User: The target is ferrous iron transport protein A from Candidatus Methanomassiliicoccus intestinalis.

Target sequence: MGDTMLLSMAESGENVEIKRISGKDETRRHLAGMGFIEGQRVTVISELAGGLILEIRGARIAIDRGMANRIVCE

Starting nanobody, numbered sequentially: QVQLVETGGGLVQAGGSLRLSCAASGRTISDYTMAWFRQAPGTEREFVALIFSSGGAHYADSVKGRFVISRDNDKNMAYLQMNSLKSEDTAIYYCGANLILPLTDGRISDEGFYWGQGTQVTVSS

Modelled complex:
């Protein structure tokens, strides 16, 4: 079903699946290089005022809230 | 295409303070997450602090309550105020900038990640 959300809306402890990334080709390529591709699962470790700490492919990554707004997930 | 230059390092007695500065050029830092990492001899580079573009900060446990990260987007600067310094804080400190910041595995060669050349902080007893 089409219950999608922005990564910026995910709560601590949630495991979400990336569906698509909006934005310019350079940004999408950069995110894909970090593992942000369709079908990749991501766990939200911490929700912070300005961004998120995520776990993706066993690595912890800080992502600014503005960038998390470009990532559609389910 | 962002160039980063760290300054403010030096020799300081335990319990003292230092303020590190990170000057950016080539591009504004307003959209970037800014961070400080450090590396002591014989160790891996470790995360110290980050500040998101919107101003929220996150710290390594070892420095919480002692270090404060800040940014001044108008001057294209990031700062690290280091208080209550300990001998274990001795390291080369690096300023970094990225849209996404790896924290746990030190993958600093990822596309879009920028580093300065570092500034030495030495804390004596």
């Amino acid at each position: 079903m089409g219950d999608t959300m922005l990564l910026s809306m995910a709560e601590s402890g949630e495991n979400v699946e990336i569906k698509r990334i909006s934005g310019k080709d350079e940004t999408r390529r950069h995110l894909a290089g970090m593992g942000f591709i369709e079908g990749q699962r991501v766990t939200v470790i911490s929700e912070l005022a300005g961004g998120l700490i995520l776990e993706i492919r066993g690595a912890r990554i800080a992502i600014d809230r503005g960038m998390a707004n470009r990532i559609v997930c389910e | 295409q962002v160039q980063l230059v760290e300054t403010g390092g030096g020799l300081v007695q335990a319990g003292g303070s230092l303020r590190l500065s990170c000057a950016a050029s080539g591009r504004t830092i307003s959209d970037y997450t800014m961070a400080w990492f450090r590396q002591a001899p014989g160790t891996e580079r470790e995360f110290v602090a980050l500040i998101f573009s919107s101003g929220g900060a996150h710290y390594a446990d070892s420095v919480k309550g002692r270090f404060v990260i800040s940014r001044d987007n108008d001057k294209n600067m990031a700062y690290l105020q280091m208080n209550s310094l300990k001998s274990e804080d001795t390291a080369i400190y690096y300023c970094g900038a990225n849209l996404i910041l790896p924290l746990t595995d030190g993958r600093i060669s990822d596309e879009g990640f920028y580093w300065g050349q570092g500034t030495q902080v030495t804390v004596s007893s």

Advisor: All structures and changes in binding here are computed, not measured.

User: Is Ile100→Val/Gly112→His good or bad for binding?

Advisor: Good, by prediction. In CDR3, Ile100 contacts the target's hydrophobic Leu31, Met34, Phe36, Ile61 and Ile63, while the smaller valine keeps only Leu31 and Ile63. His112 rests against target His30, which glycine hardly reached. Either change could explain the gain, and both carry forward.

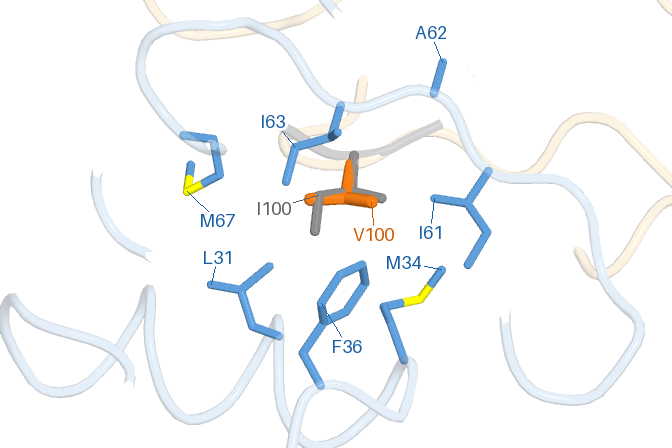
Ile100→Val near target Leu31, Met34 and Ile63, with the old side chain gray, the new orange and target residues blue. These views use one predicted model apiece and draw its polar contacts as dashes; some don't hold up in repeat predictions, and the text doesn't count them.

User: Is Ser53→His/Asp105→Glu a weaker or stronger partner for the target?

Advisor: Weaker, the prediction suggests. Ser53 in CDR2 hydrogen-bonds to target Asp64, whereas histidine merely lies against it. Glu105 loses aspartate's faint touch on target Ala59. The missing hydrogen bond is the likelier cost.

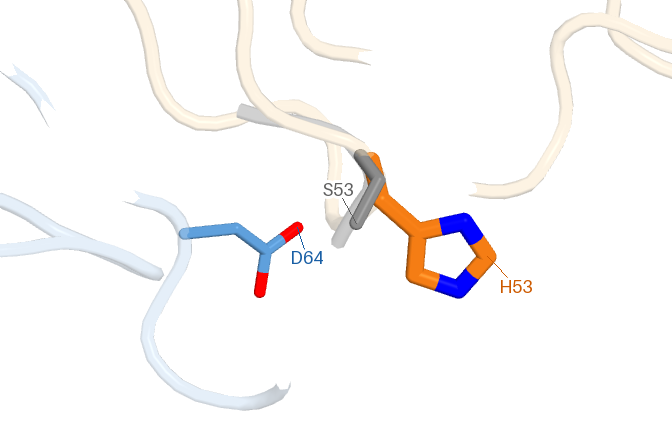
Ser53→His beside target Asp64.

User: Where does Phe52→Ser/Ser54→Thr stand relative to the running best?

Advisor: Far behind in predicted binding. Phe52 in CDR2 covers target Leu48, Gly50, Gly51, Ala62, Ile63 and Asp64, while Ser54 only grazes Gly50. The mutant cannot be placed reliably, so its contacts are unknown, but a small polar serine probably cannot replace that broad ring.

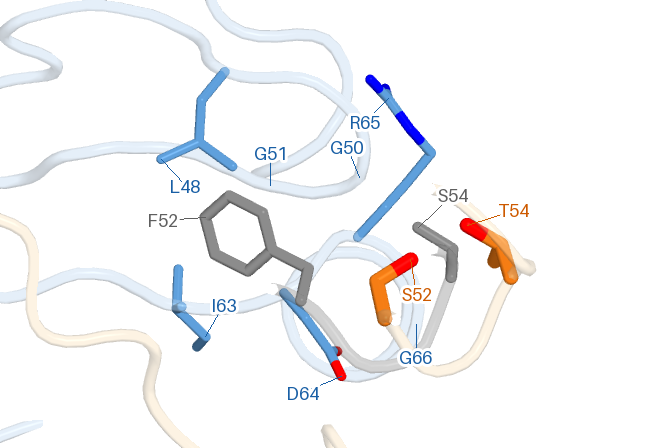
Phe52→Ser/Ser54→Thr with target Leu48, Gly50, Gly51 and Asp64.

User: How does Phe52→Ile/Asn98→Asp alter the interaction?

Advisor: The predicted interaction is diminished. Isoleucine keeps only target Gly50 and Asp64 from the ring's footprint. Asp98 gains a hydrogen bond to target His30, apparently without compensating. Hydrophobicity alone may not suffice at binder position 52, since a flat ring suits a surface of glycines.

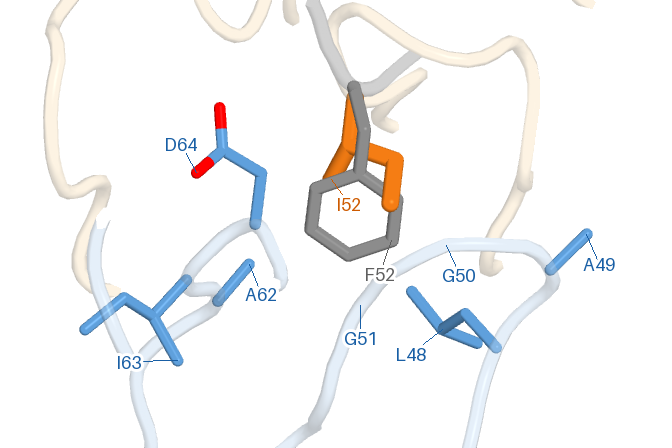
Phe52→Ile with target Leu48, Gly50, Ala62 and Asp64.

User: Good or bad for binding: Phe52→His/Pro102→Glu/Phe113→Gly?

Advisor: Predicted to be very bad, with no dependable binding geometry. The mutant makes the ring at 52 smaller and more polar, and puts a charge where Pro102 met hydrophobic target Met34. Phe113 had no lasting target contact but might support the loop. Any of these could matter.

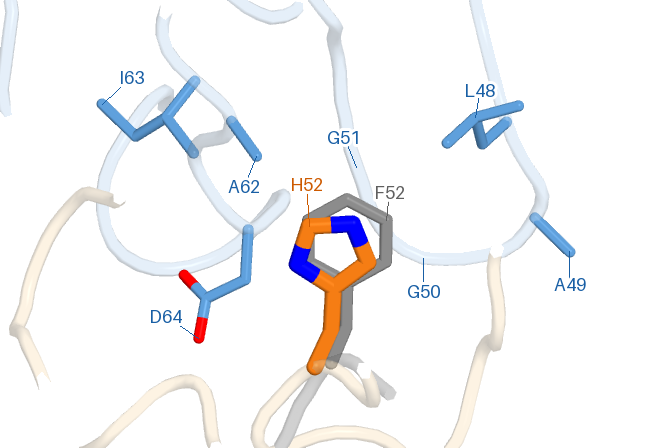
Phe52→His with target Leu48, Gly50, Gly51 and Ala62.

User: Does Leu50→Lys/Leu103→Asp/Thr104→Tyr make a weaker or stronger partner?

Advisor: Much weaker by prediction, and its placement is uncertain. Leu103 lay against target Ile53, Arg60 and Ala62, and both it and Thr104 hydrogen-bonded to Arg60's backbone. Leu50 just brushed target Ala62. Charges at 50 and 103 plausibly disrupt this largely nonpolar contact, though the bulky tyrosine may contribute.

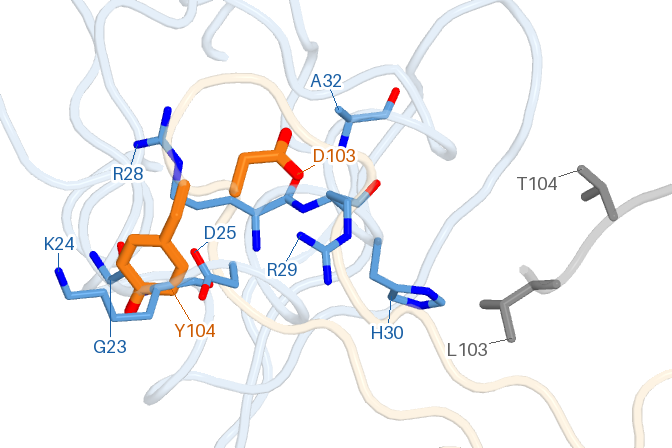
Leu103→Asp/Thr104→Tyr laid onto the earlier design's pose, with target Lys24, Arg28, Arg29 and His30.

User: How does His58→Ile/Leu99→Phe/Leu101→Phe compare with the running best?

Advisor: It is predicted to come out ahead. Ile58 keeps histidine's contacts with target Leu48 and Ile53, with better-matched nonpolar chemistry. Where Leu99 skimmed target His30 and Met67, Phe99 settles against Met67 and forms a backbone hydrogen bond with Asp64. Phe101 preserves the backbone bond to target Ala62, and binder Thr33 gains a hydrogen bond to Asp64. Credit cannot be divided, and all three changes carry forward.

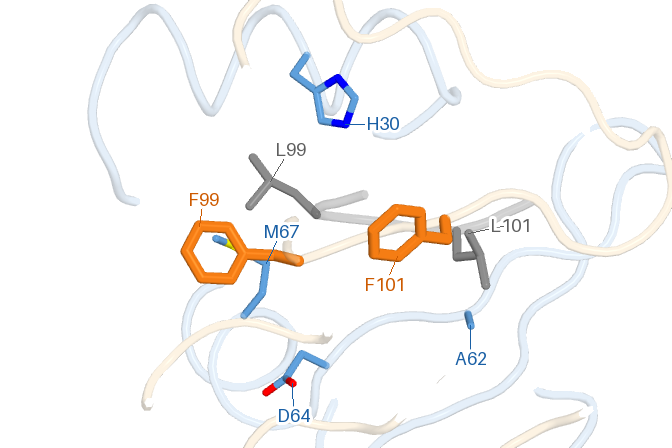
Leu99→Phe/Leu101→Phe with target His30, Ala62, Asp64 and Met67.

User: What does Ser54→Ala/Phe101→Met do to the interaction?

Advisor: It is greatly diminished in the prediction. Ala54 loses serine's light touch on target Ala49 and Gly50. Met101 keeps the backbone bond to target Ala62 and adds side-chain contact there, but binder Phe52 and Leu103 lose Ala62. Methionine may be displacing its neighbors.

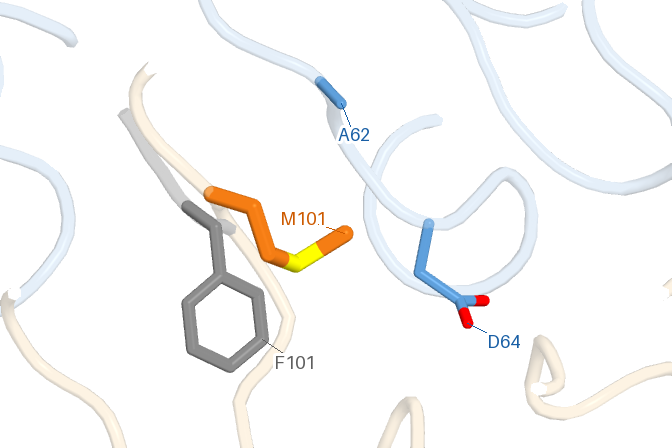
Phe101→Met with target Ala62 and Asp64.

User: Is Phe99→Ile/Val100→Ile/Pro102→Phe good or bad?

Advisor: Very bad for predicted binding. Ile99 shifts to target His30 and Leu31, giving up Met67 and the backbone bond to Asp64. Ile100 loses target Leu31 and Phe36, while Phe102 extends beyond Met34 to Ala59 and Ile61. Binder Thr33 also loses its Asp64 bond, suggesting that the reshaped loop seats poorly.

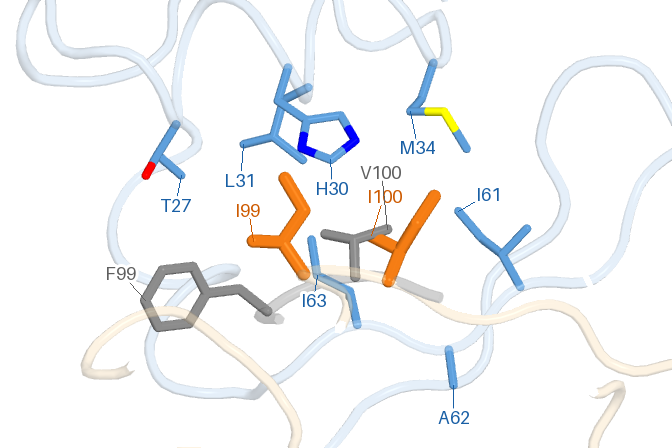
Phe99→Ile/Val100→Ile with target His30, Leu31, Met34 and Ile63.

User: Weaker or stronger with Tyr32→Arg/Val100→His?

Advisor: Much weaker, according to the prediction. Arg32 in CDR1, like tyrosine, scarcely reaches target Asp64. His100 hydrogen-bonds to target His30 but loses valine's contacts with Leu31 and Phe36. A larger, polar ring probably fits this hydrophobic patch badly, although it is not tested alone.

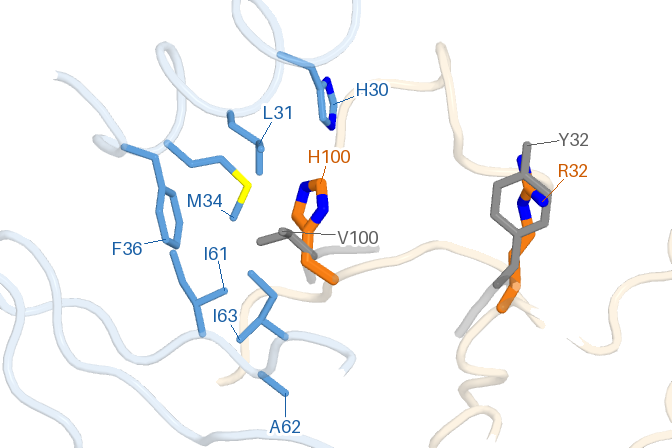
Tyr32→Arg/Val100→His with target His30, Leu31, Met34 and Phe36.

User: Where does Gly56→Asn stand against the running best?

Advisor: Behind it in predicted binding. Gly56 has no lasting target contact, and asparagine reaches target Ala49. However, binder Ile58 loses target Leu48 and Ile53, and Phe52 loses Ala62. Glycine may permit a CDR2 shape that keeps those side chains seated.

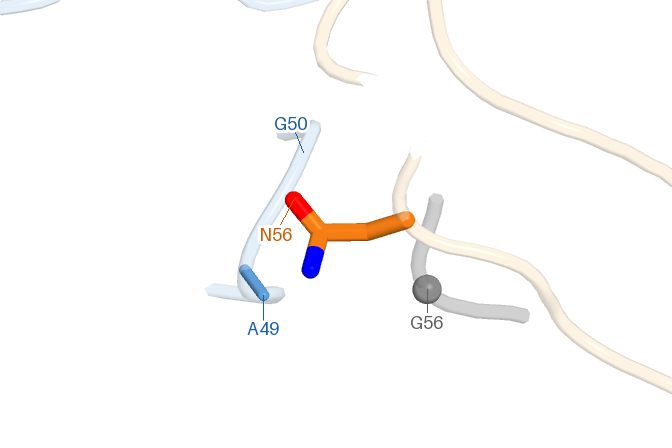
Gly56→Asn beside target Ala49 and Gly50.

User: How does Ser53→Asn/Phe99→Trp/Leu103→Phe affect the interaction?

Advisor: It is predicted to suffer greatly. Asn53 keeps only its backbone bond to target Asp64, and Trp99 and binder Thr33 lose their bonds to that residue, although Trp99 touches His30 and Met67. Phe103 stays bonded to target Arg60 but loses Ala62. The larger side chains seem to unravel the network around Asp64.

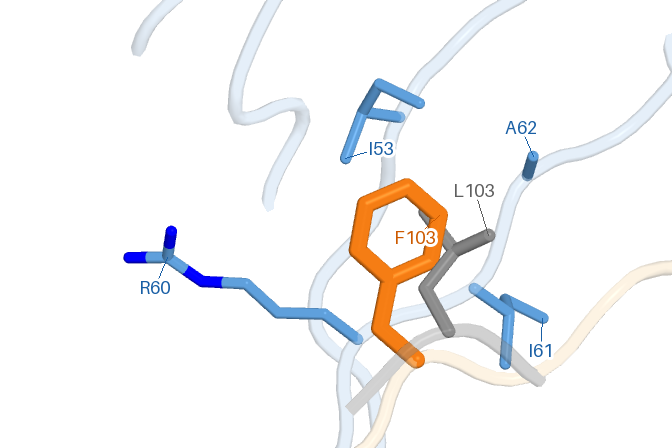
Leu103→Phe with target Ile53, Arg60, Ile61 and Ala62.

User: Good or bad: Ser54→Gly/Phe99→Tyr/Thr104→Val?

Advisor: Bad, as modelled. Tyr99 retains phenylalanine's contacts and adds target Thr27 and His30, while Gly54 loses a marginal contact. Valine resembles threonine in shape but lacks its hydroxyl, and position 104 loses both its hydrogen bond and its packing with target Arg60. That is a plausible cause, especially as binder Leu103 also loses target Ile61 and Ala62.

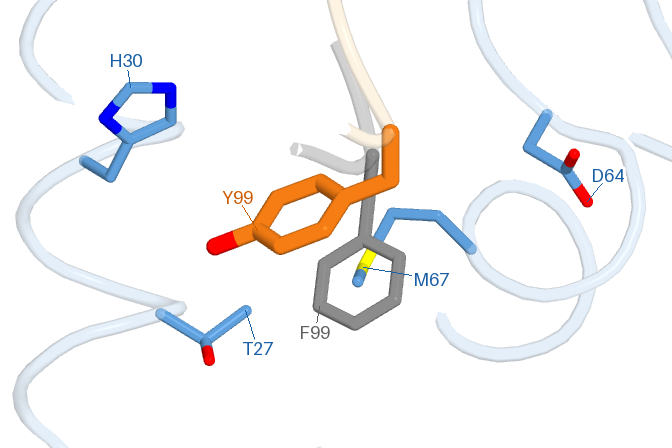
Phe99→Tyr with target Thr27, His30, Asp64 and Met67.

User: Is the Leu50→Met mutant a weaker or stronger partner?

Advisor: Weaker, the prediction indicates. Leucine only brushes target Ala62, and methionine makes no lasting target contact. Yet binder Phe52 loses target Ala62, Ile58 loses Ile53, and Val100 loses Ile63. Leu50 may therefore act as a support for the residues that meet the target.

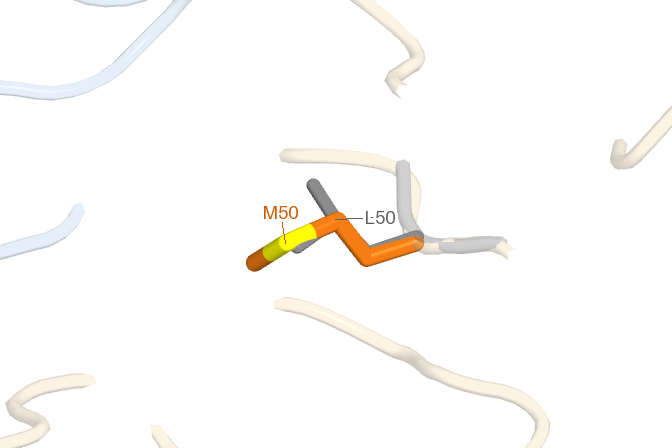
Leu50→Met, with the old binder laid onto the new pose and no target residue near enough to draw.

User: Where does Val100→Ala place relative to the running best?

Advisor: Ahead in predicted binding, and it carries forward. Alanine gives up target Leu31 and Phe36, keeps Met34 and Ile63, and gains a hydrogen bond from its backbone to His30. Binder Phe99 now reaches target Thr27, and binder Tyr114 hydrogen-bonds to Glu26. The smaller side chain may let CDR3 sit closer to the target's helix.

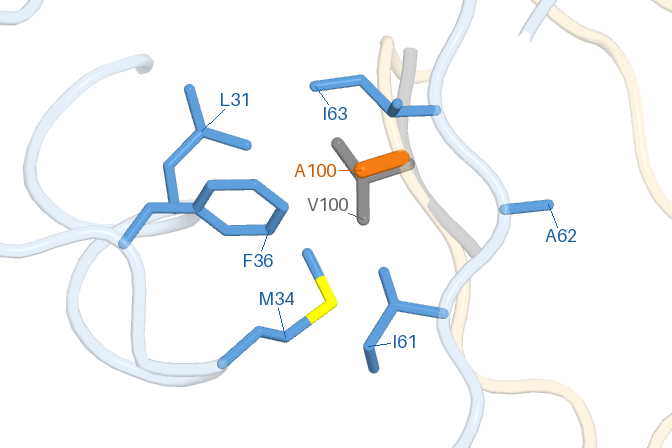
Val100→Ala with target Leu31, Met34, Phe36 and Ile63.

User: How does Thr33→Val/Phe52→Trp/Ala100→Val alter the interaction?

Advisor: The predicted interaction is diminished. Val33 touches target Asp64 but cannot replace threonine's hydrogen bond. Trp52 bonds to the backbone of target Leu48 but loses Ala62 and Ile63. Val100 regains target Leu31 and Phe36 while losing the backbone bond to His30. Each change gives up something that could matter.

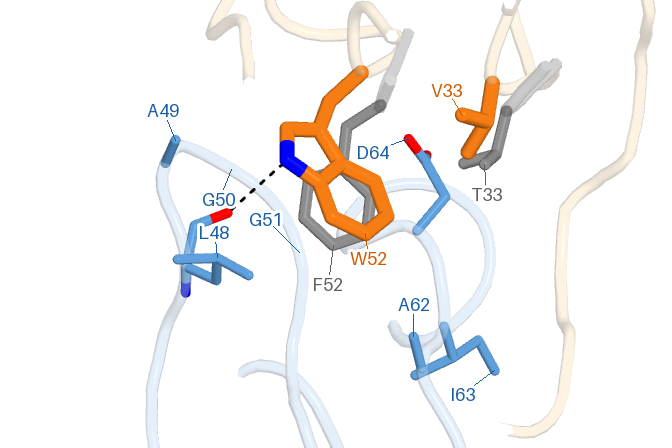
Thr33→Val/Phe52→Trp with target Leu48, Gly50, Ala62 and Asp64.

User: Is Phe52→Trp alone good or bad for binding?

Advisor: Very bad, by prediction. Tryptophan keeps target Leu48, Gly50, Gly51 and Asp64 but loses Ala62 and Ile63, and binder Ile58 loses target Ile53. The double ring seems too large to sit where phenylalanine does.

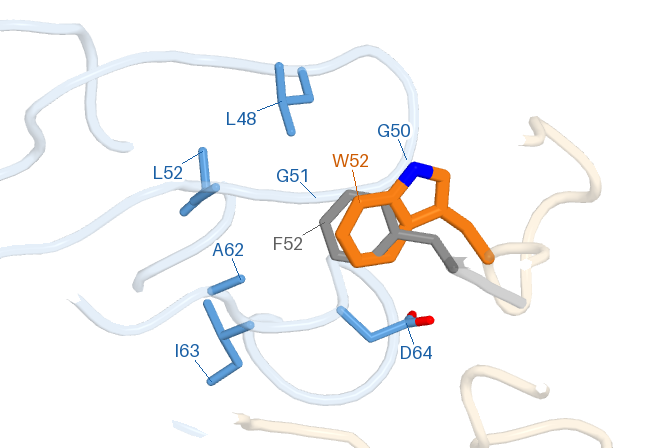
Phe52→Trp with target Leu48, Gly51, Ala62 and Ile63.

User: Does Ala100→Val/Asp105→Gly give a weaker or stronger partner?

Advisor: A much weaker one, as computed. Val100 again trades the His30 hydrogen bond for broader hydrophobic contact with the target, and binder Phe52 loses target Ala62 and Ile63. Neither Asp105 nor Gly105 has a lasting target contact. Glycine might loosen CDR3, but the contacts do not fully explain so large a drop.

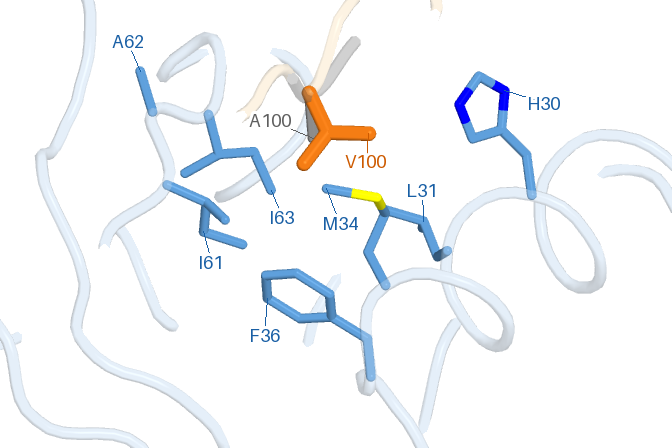
Ala100→Val with target His30, Leu31, Met34 and Phe36.

User: Where does Phe52→Trp/Asn98→Ser/Ala100→Val stand against the running best?

Advisor: Behind it in the prediction. Trp52 again misses target Ala62 and Ile63, and both Ser98 and Val100 lose the hydrogen bonds their predecessors made to target His30. The contacts do not explain why this fares less badly than tryptophan alone.

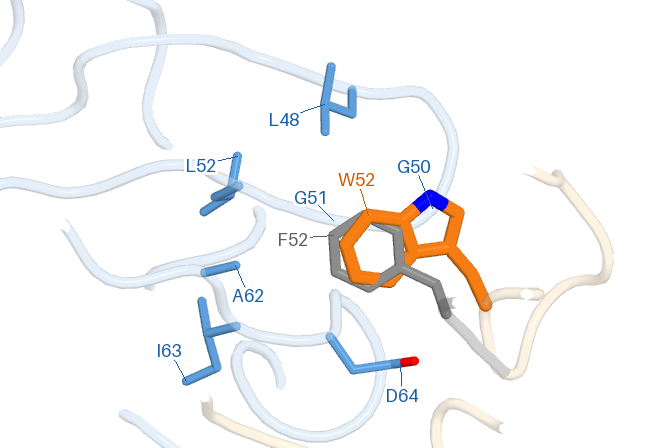
Phe52→Trp with target Leu48, Gly50, Gly51 and Asp64.

User: Which design is best overall?

Advisor: The one combining His58→Ile, Leu99→Phe, Ile100→Ala, Leu101→Phe and Gly112→His. Its predicted binding is far better than the start's, and its interface is modelled with confidence.

Final sequence: QVQLVETGGGLVQAGGSLRLSCAASGRTISDYTMAWFRQAPGTEREFVALIFSSGGAIYADSVKGRFVISRDNDKNMAYLQMNSLKSEDTAIYYCGANFAFPLTDGRISDEHFYWGQGTQVTVSS

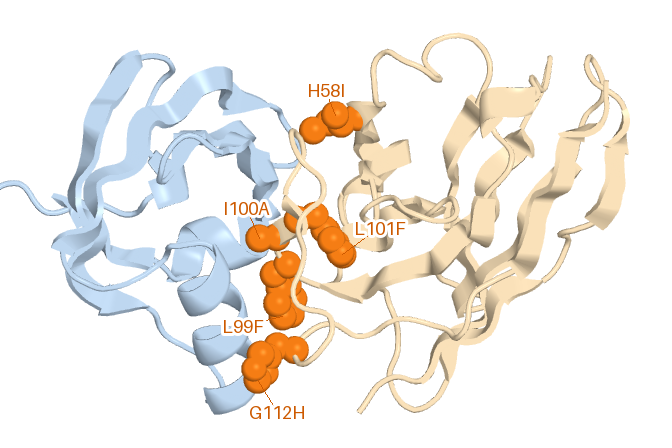
The final complex, target pale blue and binder pale orange, with side chains that differ from the start as orange spheres.

User: What does this target want from a binder?

Advisor: The predictions favor a CDR3 whose backbone pairs with the target's strand, with binder Phe99, Phe101 and Leu103 bonding to Asp64, Ala62 and Arg60, respectively. Phe99 also covers target Met67, Leu103 meets Ile53, and Thr104 adds a polar link to Arg60. Position 100 does best with a small alanine facing target Met34 and Ile63, while binder Asn98 and His112 engage target His30.

In CDR2, they favor phenylalanine at 52 over the target's Gly50 and Gly51, and nonpolar Ile58 against Leu48 and Ile53. Small hydroxyl side chains at binder positions 33 and 53 suit target Asp64.

They disfavor replacing Phe52 with anything tried, adding bulk at 100, putting charges into the nonpolar contacts, and disturbing Leu50 or Gly56, which seem to matter indirectly. Preferences drawn from combined changes are less certain. Extra salt bridges, such as binder Asp31 with target Arg70, recur in mutants predicted to bind worse and do not appear to compensate for losing the central fit.